# Side-chain changes in a minibinder against an archaeal ArsR-type protein

The starting design is a 66-residue minibinder that sets two helices and their neighbouring loops against a mostly helical face of its target, an archaeal HTH arsR-type domain-containing protein.

Target sequence: MVQSIDELVKIGEALGNPVRVKILKMLCEKEWYVYELAKELGISRQLLYLHLKKLEKAGLVESELRLEPGDPRAKKYYKAKKFKIVITNETLKNLKEV

Starting design: GDYDAASIDVASWSYEQRKEFAEYLRMQYANNGGRLDDDDRIVARALVKVARANGDEFADDVERLL

A model of the two together, with the target as the first chain:
Amino acid sequence: MVQSIDELVKIGEALGNPVRVKILKMLCEKEWYVYELAKELGISRQLLYLHLKKLEKAGLVESELRLEPGDPRAKKYYKAKKFKIVITNETLKNLKEV
Amino acid sequence: GDYDAASIDVASWSYEQRKEFAEYLRMQYANNGGRLDDDDRIVARALVKVARANGDEFADDVERLL
Repeated sequence: MVQSIDELVKIGEALGNPVRVKILKMLCEKEWYVYELAKELGISRQLLYLHLKKLEKAGLVESELRLEPGDPRAKKYYKAKKFKIVITNETLKNLKEV
Repeated sequence: GDYDAASIDVASWSYEQRKEFAEYLRMQYANNGGRLDDDDRIVARALVKVARANGDEFADDVERLL
């Protein structure tokens, strides 16, 4: 349900990088512990967090802190949100300016 | 809390991390019609300062993206 030009631009920015599309695909397949996701992608955690921030700003992914039995350290997991993005001539005609 | 762009400490990055981010910024610039978004500009400004202090060869290239 894209309703504004700003929202559509954030989605375009989020999806306009092949690394971010791959991240989103992986998060649609399962939830990931952020450390393991960075290892699988072969990028630093710092760079992964920048990618994930752009996906979060577009409303496509979310994070959760988890405590596992026997480990007092919280682990940050990411997963894809439920979303359906439909862009047509009609949805574009109806976009708000903000 | 966890990581966000406003809390990035570029000064703590290794040369390899600084180089990785320089390449990332160049790709973002190319993909965004010759510009960086606000979050990437924050990283780029911090990276230029640290890269110059360390003598990194890509420092001027990153500044040209701003």

All structures and binding effects here are computed, not measured.

On the binder's first helix, Phe21 and Tyr24 cover the target's Leu47 and Leu50, flanked by hydrogen bonds from Gln17, Glu20 and Gln28. Further along, binder Asp37, Asp39 and Asp40 meet a basic patch formed by target Lys53, Lys54 and Lys57. Each candidate changes the binder and is compared with the parent sequence, meaning the best design so far.

## Candidate 1: Q28E

Binder Gln28, on the first helix, hydrogen-bonds to target Asn17 and Arg20. Relative to the starting design, Q28E is predicted to benefit binding. The glutamate keeps the bond to Asn17 and forms a salt bridge with Arg20, so the gain probably comes from adding a complementary charge at the same reach. Q28E is carried forward.

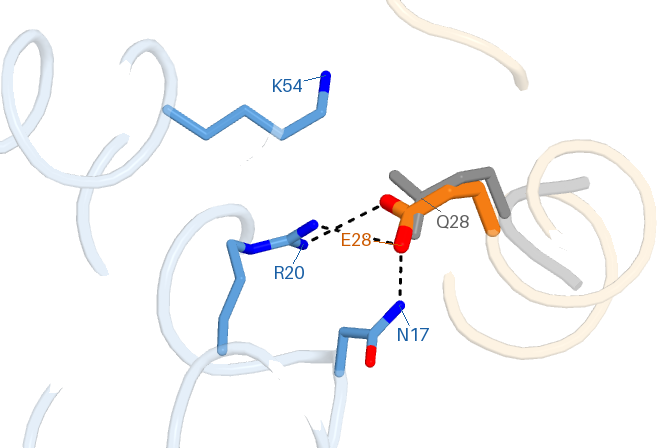
Q28E beside target Asn17, Arg20 and Lys54, with the old side chain gray, the new one orange and target residues blue. Dashes in these pictures mark polar contacts in a single prediction; a bond that most other predictions lack is treated as absent in the text.

## Candidate 2: F21M

Binder Phe21 lies against target Gln46, Leu47 and Leu50. With F21M, the complex is expected to form more readily. Methionine touches the same residues, while binder Trp13 now reaches Gln46 and binder Val43 reaches Leu50. A slimmer, flexible side chain may let the surrounding surfaces settle together. F21M joins the parent sequence.

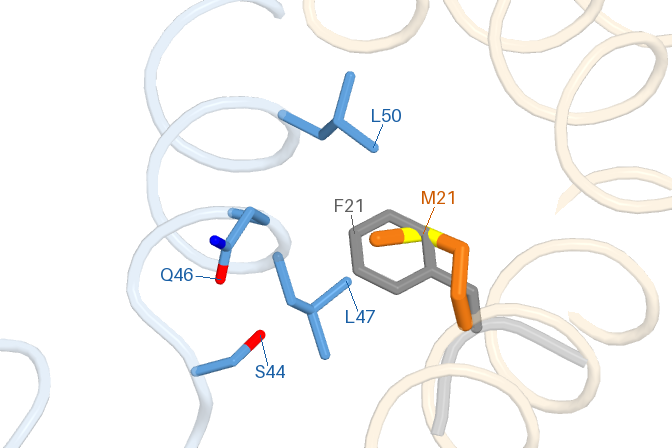
F21M with target Ser44, Gln46, Leu47 and Leu50.

## Candidate 3: E20L

On the binder's first helix, Glu20 hydrogen-bonds to the backbone and side chain of target Ser44 and rests against Leu47. With the parent sequence as baseline, E20L lowers predicted affinity. Leucine only grazes target Gly42 and Leu47. It cannot replace the hydrogen bonds, and a new contact between binder Ile8 and target Gln46 apparently fails to compensate.

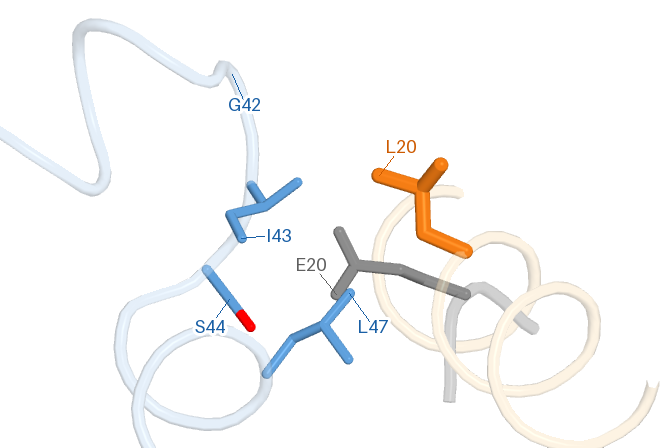
E20L with target Gly42, Ile43, Ser44 and Leu47.

## Candidate 4: D39L

Binder Asp39, on the second helix, forms salt bridges with target Lys53 and Lys57. With D39L, modelled binding holds about level. Leucine lies along target Leu50, Lys53 and Lys54, so nonpolar contact, including with the lysine stems, may offset the lost charge pairing. Elsewhere, binder Gln17 and Tyr24 gain hydrogen bonds, while Met21 leaves target Gln46. The parent sequence keeps Asp39.

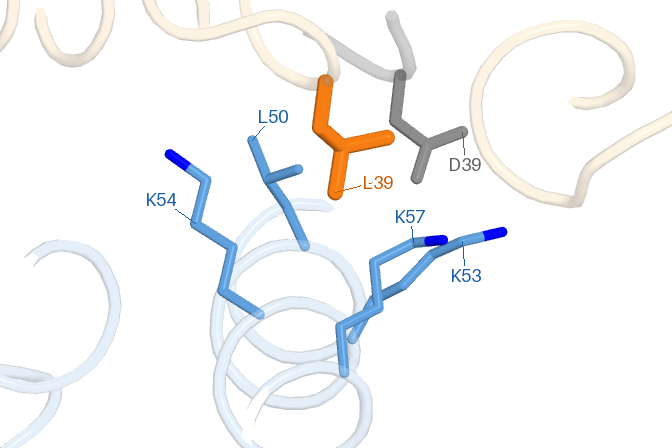
D39L with target Leu50, Lys53, Lys54 and Lys57.

## Candidate 5: E20D and E28Q

E20D shortens the binder side chain that bonds to target Ser44, and E28Q removes the charge paired with target Arg20. This binder is expected to bind far less avidly than the parent sequence. No reliable docked arrangement emerges. Undoing Q28E presumably costs something, and aspartate may fall short of Ser44, but their shares cannot be separated.

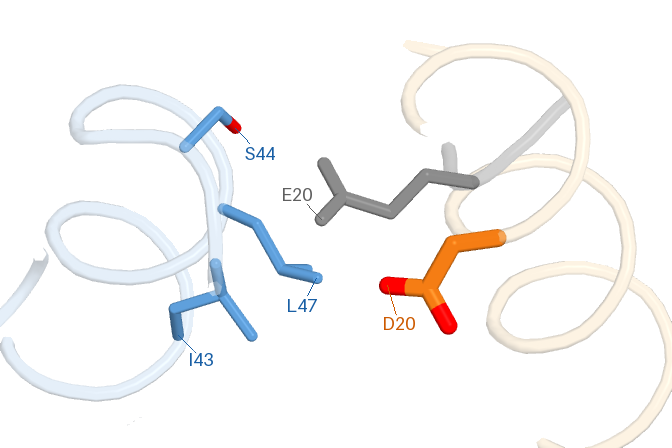
E20D with target Ile43, Ser44 and Leu47.

## Candidate 6: N31Y and D40M

Binder Asn31, on the first helix, hydrogen-bonds to the backbone of target Gly16, and Asp40, on the second, pairs with target Lys54. The variant with N31Y and D40M shows greatly reduced computed binding, and its placement is uncertain. Losing the salt bridge, crowding the target backbone with a ring, or both could be responsible.

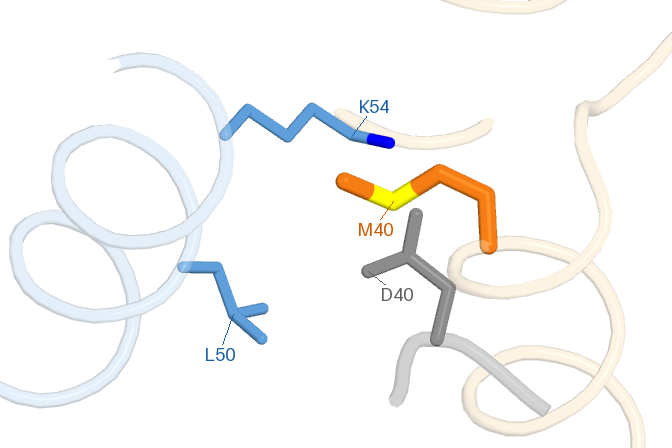
D40M with target Leu50 and Lys54.

## Candidate 7: E28Y

Binder Glu28 engages target Asn17 and Arg20 and leans on Lys54. Relative to the parent sequence, E28Y is predicted to be severely detrimental to binding. The complex is too uncertain to read new contacts from, but a bulky neutral ring is probably a poor substitute for a carboxylate between basic side chains.

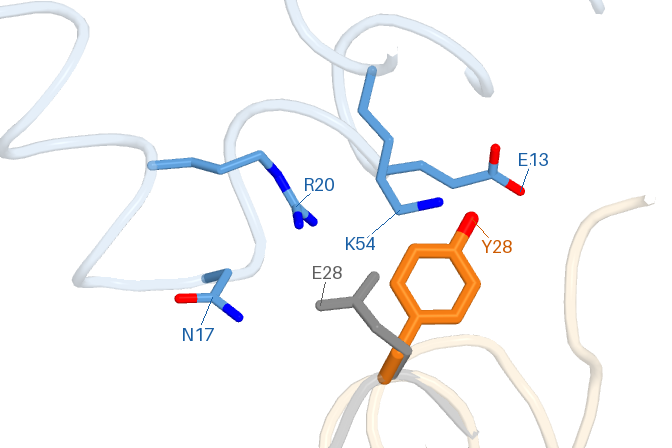
E28Y laid onto the earlier design's pose, with target Glu13, Asn17, Arg20 and Lys54.

## Candidate 8: R35K

Arg35, in the loop between the binder's first two helices, forms a salt bridge with target Glu13. After R35K, the complex is expected to form about as readily. Lysine finds no lasting partner on the target, which suggests that this bridge contributes little. Arg35 stays in the parent sequence.

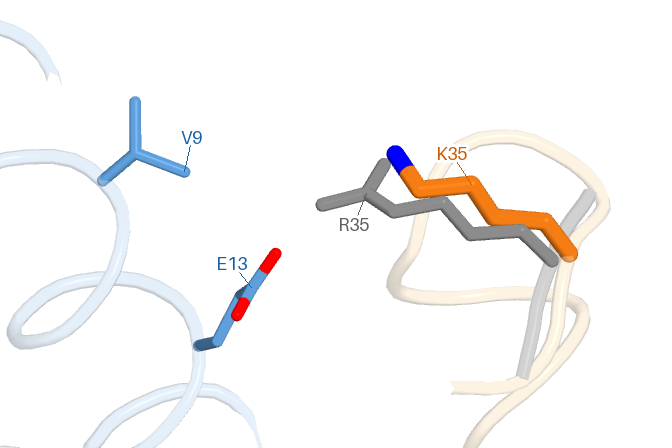
R35K with target Val9 and Glu13.

## Candidate 9: R35N and D39N

These changes neutralize binder Arg35, which pairs with target Glu13, and binder Asp39, which pairs with target Lys53 and Lys57. Together they lower predicted affinity. Asn35 makes no stable contact, Asn39 merely brushes target Leu50 and Lys53, and the binder shifts, drawing its Val43 off Leu50. Asparagine at 39 may offer neither aspartate's charge nor leucine's nonpolar surface, although R35N could also contribute.

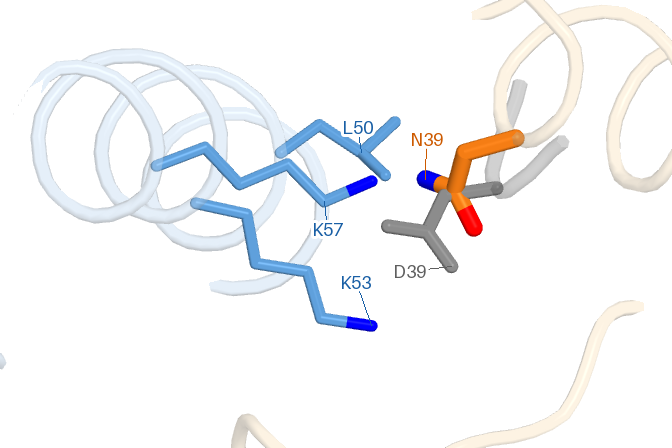
D39N with target Leu50, Lys53 and Lys57.

## Candidate 10: D40N

D40N turns binder Asp40, a salt-bridge partner of target Lys54, into a neutral amide. Modelled binding worsens sharply. Asparagine scarcely meets the lysine, the binder moves, and its Tyr24 loses contact with target Leu50. Because the side chain hardly changes size, the charge itself seems to hold the interface in register.

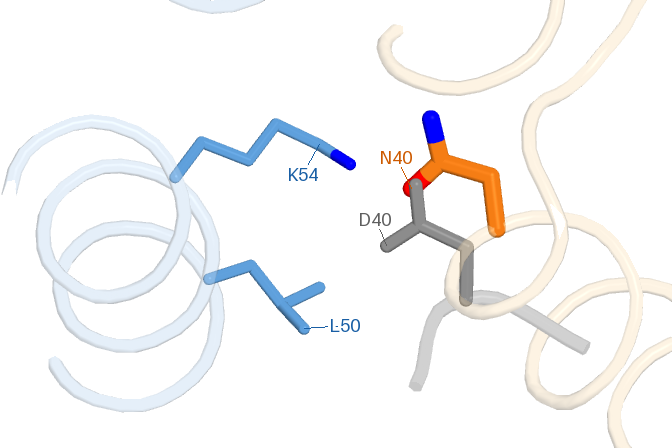
D40N with target Leu50 and Lys54.

## Candidate 11: D37S

Binder Asp37 also pairs with target Lys54, from the loop before the second helix. The binder with D37S is predicted to bind less avidly than the parent sequence. Serine still hydrogen-bonds to Lys54, but a neutral hydroxyl probably holds the lysine less well than a carboxylate does.

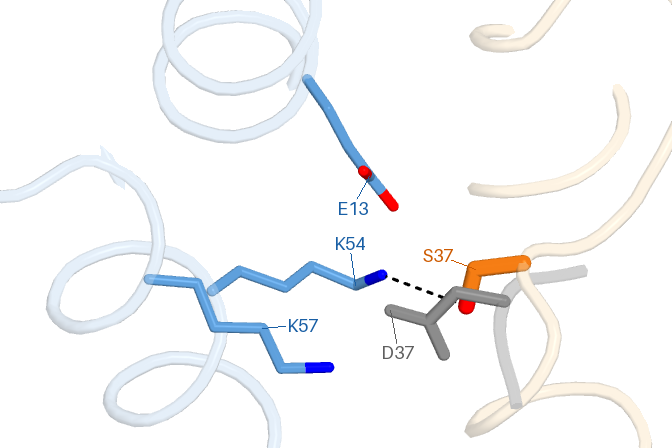
D37S with target Glu13, Lys54 and Lys57.

## Candidate 12: Y3W and Y24E

Tyr3, in the binder's N-terminal loop, lightly contacts target Tyr49. Binder Tyr24 covers target Leu47, Leu50 and His51 and hydrogen-bonds to Lys54. The variant with Y3W and Y24E shows much weaker computed binding, with no dependable placement. I suspect the exchange of an aromatic ring for a charge against the leucines, but Y24E is not tested alone.

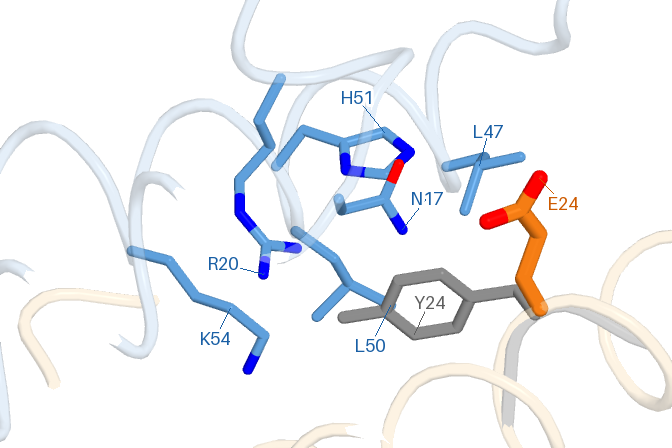
Y24E laid onto the earlier design's pose, with target residues including Leu47, Leu50, His51 and Lys54.

## Candidate 13: D9S

Binder Asp9 sits in the N-terminal loop without a persistent target contact. D9S is predicted to be roughly neutral for binding. Serine finds no partner either, as would suit a side chain facing solvent, and the change is not kept.

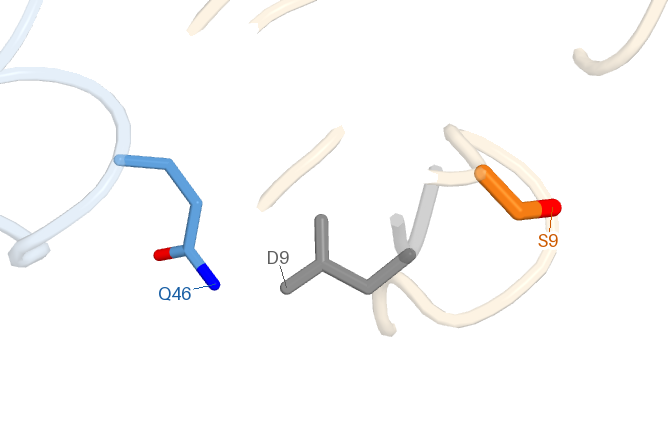
D9S with target Gln46.

## Candidate 14: W13L and E20Q

Binder Trp13, just before the first helix, rests on target Gln46, while binder Glu20 bonds to target Ser44. With W13L and E20Q, the complex is expected to form more readily.

Leu13 keeps the Gln46 contact, and Gln20 now hydrogen-bonds to the backbone of target Gly42 and touches Ile43. Binder Ile8 settles against target Gln46 and Leu50, and the backbone of binder Asp9 bonds to Gln46, though binder Met21 loses Leu50. The smaller leucine may let the loop approach, and glutamine can donate hydrogen bonds where glutamate only accepts them. Neither change can be credited alone, and both are carried forward.

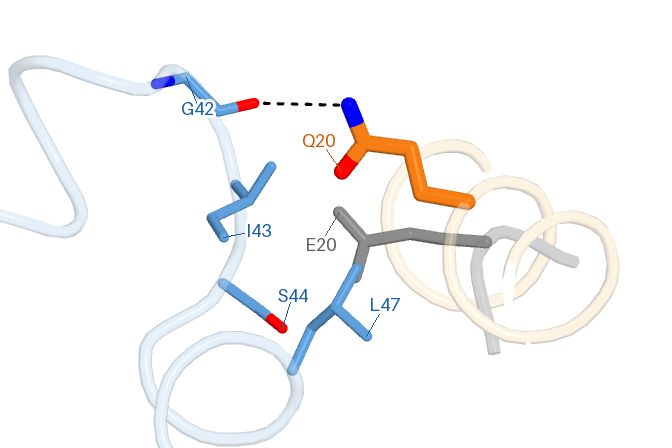
E20Q with target Gly42, Ile43, Ser44 and Leu47.

## Candidate 15: N31A

N31A removes the binder amide that bonds to the backbone of target Gly16. Predicted affinity stays near that of the parent sequence. Alanine only skims Gly16, so the hydrogen bond appears dispensable, or is offset by alanine's preference for helices. Asn31 is retained.

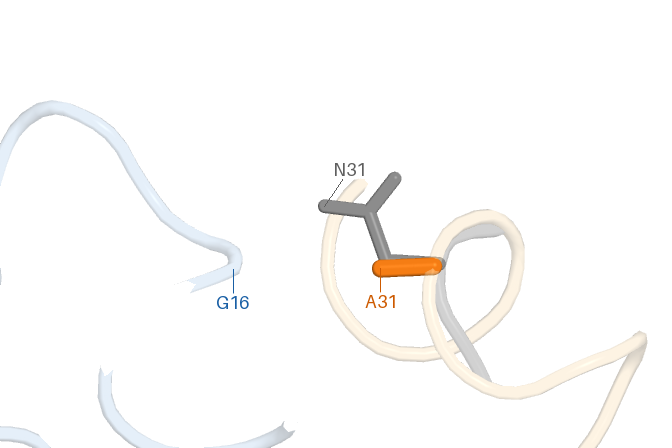
N31A with target Gly16.

## Candidate 16: Y3K and E28L

In the current parent sequence, binder Tyr3 lies against target Tyr49 and Lys76, and binder Glu28 still engages target Asn17, Arg20 and Lys54. With Y3K and E28L, modelled binding worsens greatly, and the binder cannot be placed with confidence. Losing the carboxylate would fit the other results at position 28, though a lysine near target Lys76 could add repulsion.

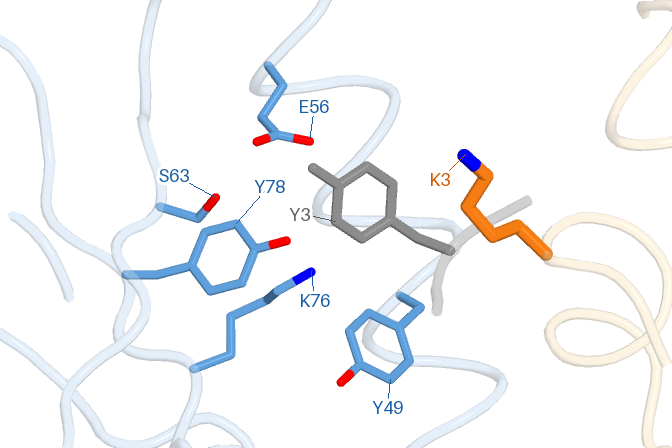
Y3K laid onto the earlier design's pose, with target residues including Tyr49, Lys76 and Tyr78.

## What this target wants from a binder

The best design of the series is candidate 14, which carries W13L, E20Q, F21M and Q28E. Its predicted binding is far better than that of the starting design, and its interface is modelled with confidence.

Final sequence: GDYDAASIDVASLSYEQRKQMAEYLRMEYANNGGRLDDDDRIVARALVKVARANGDEFADDVERLL

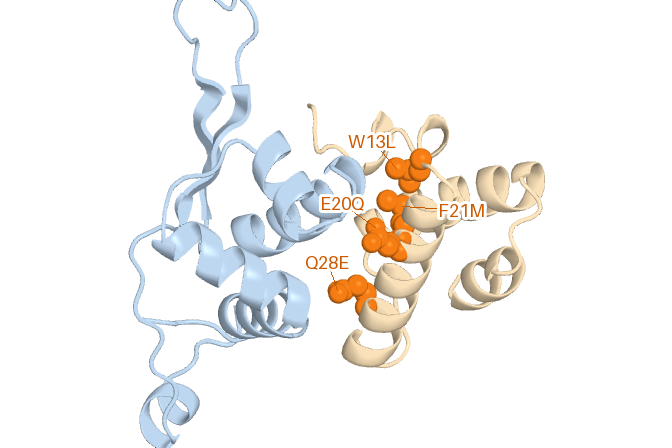
The whole final complex, with the target pale blue, the binder pale orange and side chains that differ from the start as orange spheres.

The predictions favor a nonpolar centre over target Leu47 and Leu50, supplied by binder Ile8, Met21, Tyr24 and Val43, with methionine preferred to phenylalanine at 21. Beside it they favor acids: binder Glu28 for target Arg20, and binder Asp37 and especially Asp40 for target Lys54. Near the target's Gly42 to Ser44 loop, a long, hydrogen-bonding side chain suits binder position 20, and the best combination tried pairs Gln20 with Leu13.

There is more latitude at binder position 39, which accepts aspartate or leucine, and at 9, 31 and 35, which tolerate serine, alanine and lysine respectively. The predictions argue against neutralizing binder positions 28, 37 or 40, against leucine at 20 and, less certainly, against replacing the ring at 24 with a charge.